# A nanobody against a helix-turn-helix regulator

The target is a helix-turn-helix transcriptional regulator from Bacillaceae.

Target sequence: MVHYEPSSFHLIREIKRMMTEKEYYFLLRRKKKITHIEIAKHIGCSQSLISRYERGNSDMSKIKIEKYRSYIDQK

Starting nanobody, numbered sequentially: QVQLQESGGGLEQPGGSLRLSCATSGVDFDDYRIGWYRQAPGKQRELVATFFGDFSPRYADFVEGRFTISRDNAKNTVYLQMNGLRPEDTAVYYCHALEIDVLRGRYDQYWGQGTQVTVSS

Predicted structure:
């Protein structure tokens, strides 16, 4: 279902065009002050994996990426 | 308050090198997209190079590996190393910072005053 939100939704789409999904979630995580330790506990992985994923030095499974993004979005 | 101050421009011969500097204040290199734009007379301002956090830098196609963007976090300074200069690189070069507030869905742009780069024989 497509849901239209007010101007803030349009601004988020514009911001996402200025950066990759990985960059967007990196910034959102930092702005919400969510630590690597906190996310690692939620996903069931090491904080080192989260750090390396964010830096582009390692990948994560699609399921872990979905959990990472969902946790940041809902927090 | 964000401040951006460019320096290092000048006159060079084709094939020469210059290093531009952008002294920053009020900028967090982990939270701002930082870059260099240029504008030649009669042309639109165009991206040269940019980085965000620790992600790999991005360059315009015309750079063709000749320019390198870098930073010194201790000095709050961003650099553009320009090698293999060509006459078409003649322009005013601007430091640019993009402040993104993902929580409010807003962004702000900041520009330095520019530094002139002239490449002629």
């Amino acid at each position: 279902m497509v849901h239209y939100e007010p101007s803030s939704f349009h601004l988020i789409r514009e911001i996402k065009r200025m950066m990759t999904e990985k960059e967007y979630y990196f910034l959102l995580r930092r702005k919400k002050k969510i630590t690597h330790i906190e996310i690692a506990k939620h996903i069931g992985c090491s904080q080192s994996l989260i750090s390396r994923y964010e830096r582009g030095n390692s990948d994560m499974s699609k399921i872990k990426i979905e959990k990472y993004r969902s946790y940041i979005d809902q927090k | 308050q964000v401040q951006l101050q460019e320096s290092g421009g000048g006159l060079e011969q084709p094939g020469g090198s210059l290093r531009l500097s952008c002294a920053t204040s009020g900028v967090d290199f982990d939270d701002y997209r930082i870059g260099w734009y240029r504008q030649a007379p009669g042309k639109q301002r165009e991206l040269v190079a940019t980085f965000f956090g620790d992600f790999s830098p991005r360059y315009a196609d015309f750079v063709e590996g000749r320019f390198t963007i870098s930073r010194d976090n201790a000095k709050n300074t961003v650099y553009l190393q320009m090698n293999g200069l060509r006459p078409e690189d003649t322009a005013v070069y601007y430091c640019h910072a993009l402040e993104i507030d993902v929580l409010r869905g807003r962004y702000d742009q900041y520009w330095g005053q520019g530094t002139q780069v002239t490449v002629s024989s």

All structures and binding outcomes here are computed predictions, untested by experiment.

## Round 1

Should F55→Y with R58→I, both in CDR2, bind worse than the starting baseline? Yes, predicted binding is worse.

Binder F55 packs against target K22, E23, F26 and E54, while binder R58 only grazes target T20. The variant has no reliable pose, so the cause is unclear.

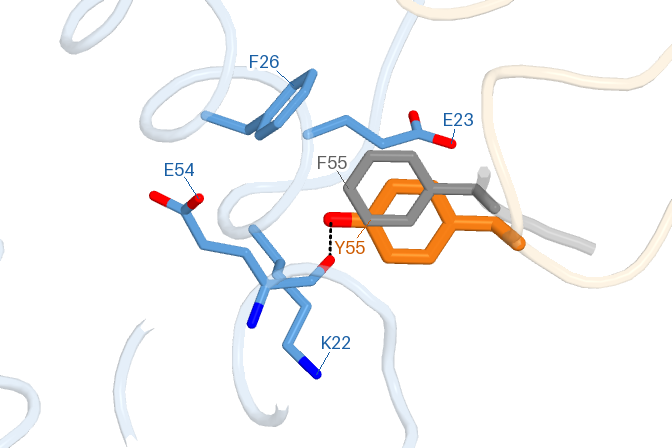
F55→Y beside target K22, E23, F26 and E54, with the old side chain gray, the new one orange and target residues blue. Throughout, dashed lines are the polar contacts of just the one model drawn; a bond that most other predictions lack is treated as absent in the text.

## Round 2

Do F55→H in CDR2 and V102→W in CDR3 leave binding unchanged? No, predicted binding drops sharply.

Binder V102 lies against target Y24, L27 and L28. Tryptophan might crowd them, or histidine might poorly replace the nonpolar F55, but no dependable pose emerges to decide.

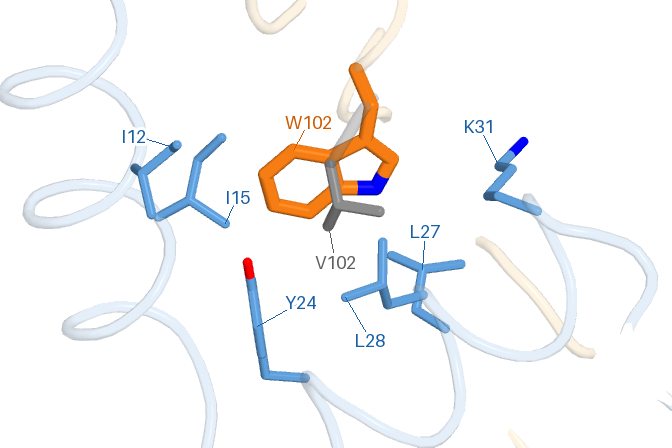
V102→W, laid onto the earlier pose, near target Y24, L27 and L28.

## Round 3

Does F52→W in CDR2 enhance binding? No, predicted binding is essentially unaltered.

The larger ring still touches target E23 and L27 but trades F26 for M19. Extra aromatic bulk apparently offers no net benefit.

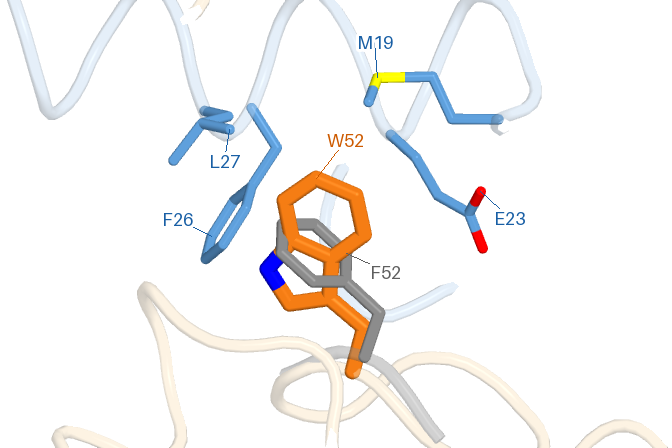
F52→W with target M19, E23, F26 and L27.

## Round 4

True or false: D31→E in CDR1 with Y107→F in CDR3 changes binding very little. True, according to the prediction.

The longer E31 keeps the salt bridge to target R30, adds one to K31 and touches L27. Lacking a hydroxyl, binder F107 loses the hydrogen bond to target E14 and packs on L11 and M18. Gains and losses may cancel.

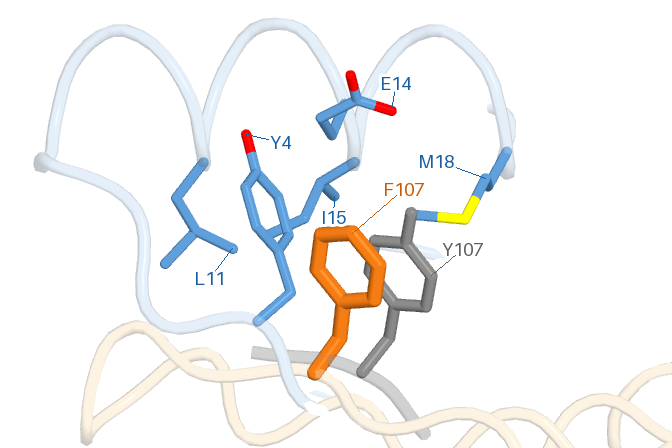
Y107→F with target L11, E14, I15 and M18.

## Round 5

Would F52→L bind better or worse than the baseline? Far better, the model predicts, and it becomes the new baseline.

Leucine keeps target E23 and L27 but gives up F26, and the pose shifts. Binder D30 now meets target F26 and R30, and framework Y37 reaches target L11, while binder Y107 loses its hydrogen bond. A smaller, branched side chain may let the nanobody settle more favorably.

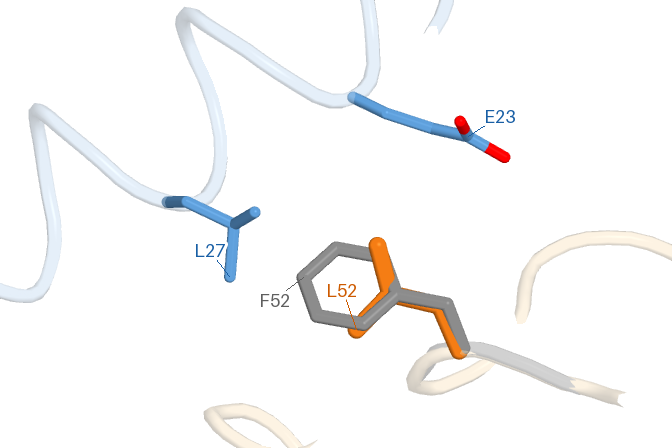
F52→L, with the old binder laid onto the new pose, beside target E23 and L27.

## Round 6

Should L98→V in CDR3 bind worse than the baseline? No, it is expected to bind better and is carried forward.

Both side chains pack on target I15. Binder Y107 now joins them, while binder R58 loses a salt bridge to target E23. The shorter valine may leave room for neighboring residues to pack.

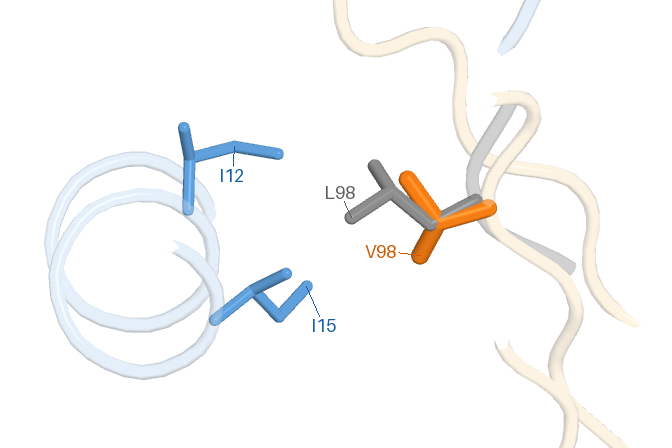
L98→V with target I12 and I15.

## Round 7

Do T50→S and F55→L, both in CDR2, leave binding unchanged? No, computed binding falls steeply.

Binder T50 only brushes target M18, and serine makes no lasting contact. Binder L55 trades target K22 for R55. The pose moves, breaking the salt bridge from binder D28 to target R30. Losing the aromatic ring is a plausible cause, though neither mutation is tested alone.

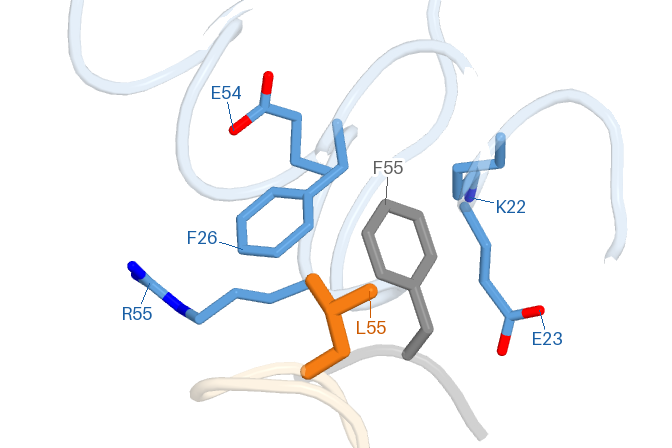
F55→L with target K22, E23, F26, E54 and R55.

## Round 8

Does R33→F in CDR1 with R58→K in CDR2 enhance binding? Yes, predicted binding improves, and both enter the baseline.

Binder R33 touches target M18 and forms a salt bridge with E23; phenylalanine instead packs on I15, M19 and E23. Binder K58 takes over that salt bridge while retaining arginine's hydrogen bond to the target's M18 backbone. Framework R45 and L47 also gain contacts. The pair seems to cover hydrophobic surface while keeping the charge paired, though credit cannot be divided.

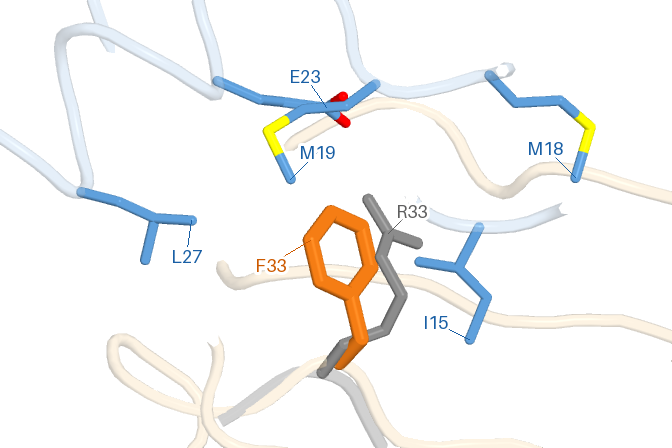
R33→F with target I15, M18, M19, E23 and L27.

## Round 9

True or false: D101→F in CDR3 changes binding very little. False; predicted binding deteriorates badly.

Aspartate touches only target K31, whereas phenylalanine also reaches Y24, L27 and L28. However, the pose shifts, and binder D28 and D30 lose hold of target R30. The ring may be competing for the patch that binder V102 already covers.

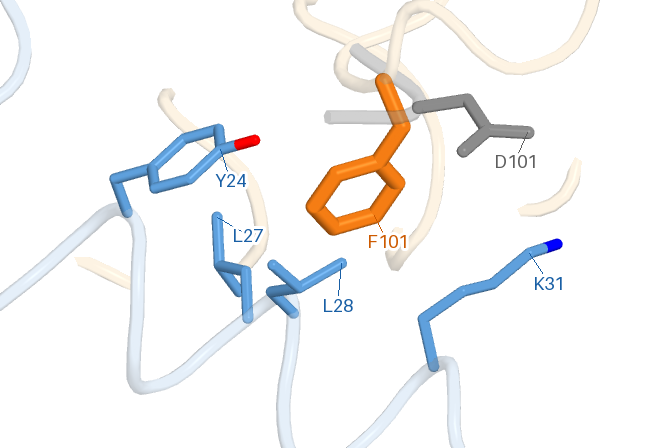
D101→F with target Y24, L27, L28 and K31.

## Round 10

Would F55→L with V102→F bind better or worse than the baseline? Much worse, by prediction.

Binder F102 touches the same target residues as valine, but binder L55 leaves target K22 and E54 for M19 and L27. The nanobody shifts, again separating its D28 and D30 from target R30. Either mutation could be responsible.

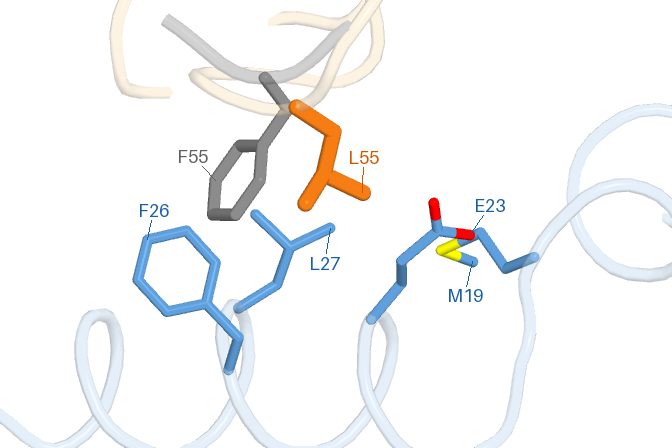
F55→L, with the old binder laid onto the new pose, beside target M19, E23, F26 and L27.

## Round 11

Should T50→V bind worse than the baseline? No, it should bind about the same in the model, and the baseline stays.

Threonine packs on target I15, which the similarly sized valine only skims. Binder K58 loses its backbone hydrogen bond, while binder L47 gains target M18. The threonine hydroxyl appears dispensable.

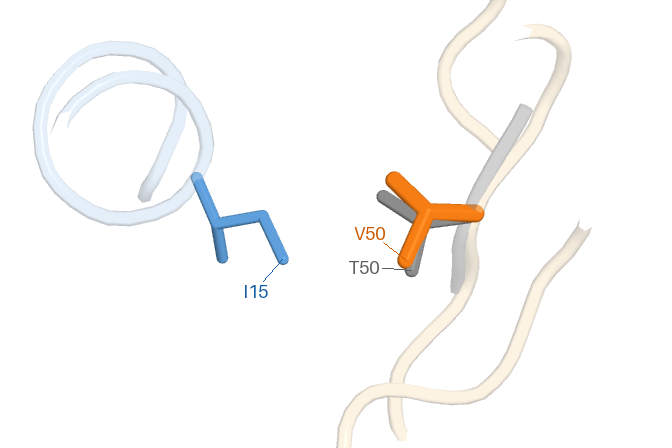
T50→V with target I15.

## Round 12

Does L52→A leave binding unchanged? No, predicted binding goes down greatly.

In the baseline, leucine packs on target E23, F26 and L27. Alanine hardly reaches L27, and the pose changes. With aromatic rings also trailing leucine, this site seems to suit a medium-sized hydrophobic group.

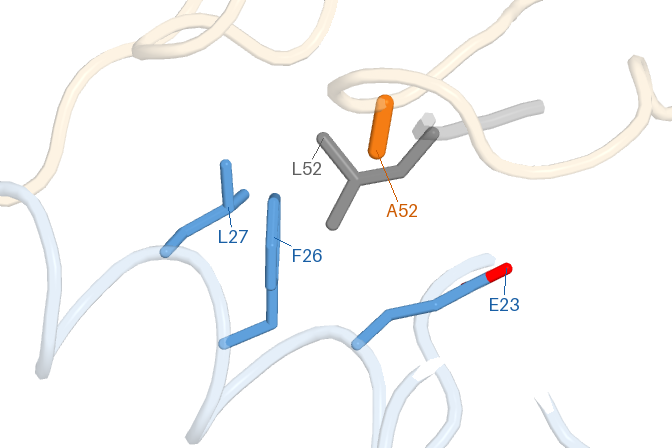
L52→A with target E23, F26 and L27.

## Round 13

Does Y107→L enhance binding? No, it reduces predicted binding.

Both side chains pack on target I12, so the contacts do not explain the loss. A flat aromatic ring may fit better, consistent with phenylalanine being tolerated in round 4's pair.

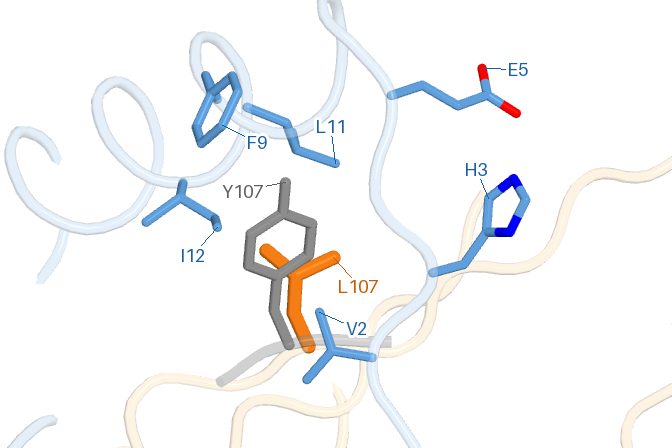
Y107→L with target F9, L11 and I12.

## Round 14

True or false: G53→A in CDR2 changes binding very little. True, as computed, so glycine stays.

Glycine has no persistent target contact, and alanine's methyl group reaches target F26. The addition fits but is apparently too small to matter.

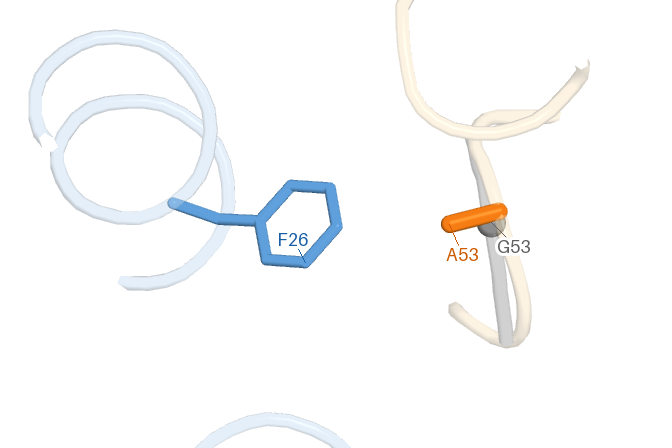
G53→A with target F26.

## Round 15

Would L103→A in CDR3 bind better or worse than the baseline? Neither; predicted binding is about the same, and leucine stays.

Leucine lies against target L28, K31 and K32, while alanine scarcely touches L28. The salt bridge from binder D54 to target R55 also disappears. These contacts seem to contribute little.

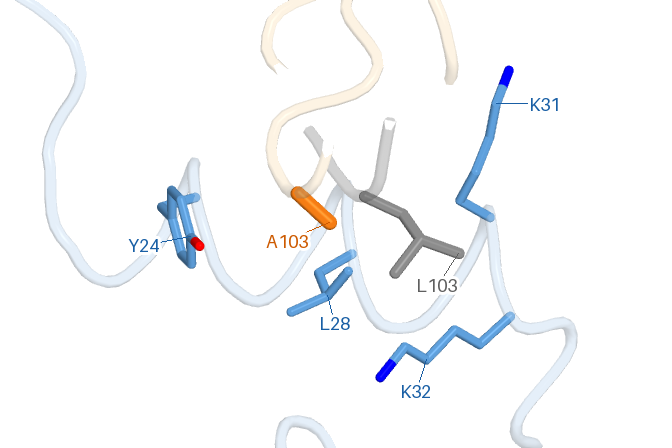
L103→A with target Y24, L28, K31 and K32.

## Round 16

Should T50→F with L52→F bind worse than the baseline? Yes, it is predicted to bind far worse.

Binder F50 adds target M18 to I15, and binder F52 keeps leucine's partners. However, binder F33 loses target E23, binder F55 loses target E54, and binder K58 loses its backbone hydrogen bond. The rings may crowd their neighbors, and round 5 already favors leucine at 52.

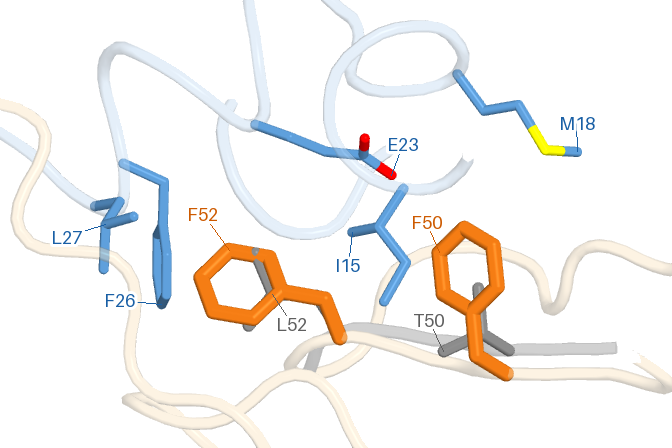
T50→F and L52→F with target I15, M18, E23, F26 and L27.

## Round 17

Does G105→N in CDR3 leave binding unchanged? Yes, the prediction barely moves, and glycine stays.

Glycine makes no stable contact and asparagine only grazes target K16, suggesting a position at the interface's edge.

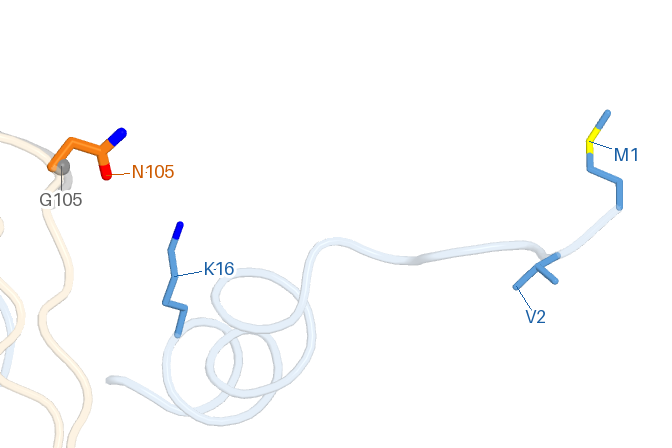
G105→N with target M1, V2 and K16.

## What this target wants

The best design is the round 8 baseline, carrying R33→F, F52→L, R58→K and L98→V. Its interface is confidently modelled, and its predicted binding is far better than the start's.

Final sequence: QVQLQESGGGLEQPGGSLRLSCATSGVDFDDYFIGWYRQAPGKQRELVATFLGDFSPKYADFVEGRFTISRDNAKNTVYLQMNGLRPEDTAVYYCHAVEIDVLRGRYDQYWGQGTQVTVSS

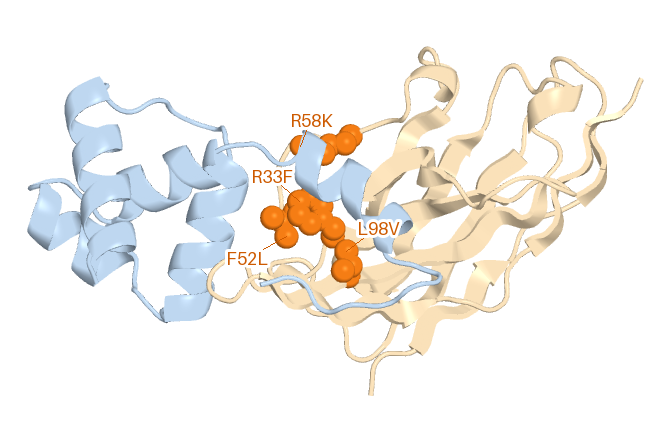
The final complex, with the target pale blue, the binder pale orange and side chains that differ from the start as orange spheres.

The predictions favor well-fitted hydrophobic side chains along the target's helices. Leucine at binder position 52, against target E23, F26 and L27, matters most clearly. Valine at 98 and an aromatic ring at 107 suit target I12, while binder F33 covers target I15 and M19. Binder F55 and V102 look worth keeping, although they are only ever changed alongside other mutations.

Charge pairing complements this packing: binder K58 meets target E23, and binder D28 and D31 meet target R30. Binder positions 53, 103 and 105 tolerate the substitutions tried.

The predictions argue against alanine or aromatic rings at 52, leucine at 107 and phenylalanine at 101, and more tentatively against large rings at 50 and 102. Extra contacts can accompany much worse predicted binding when the rest of the interface is displaced.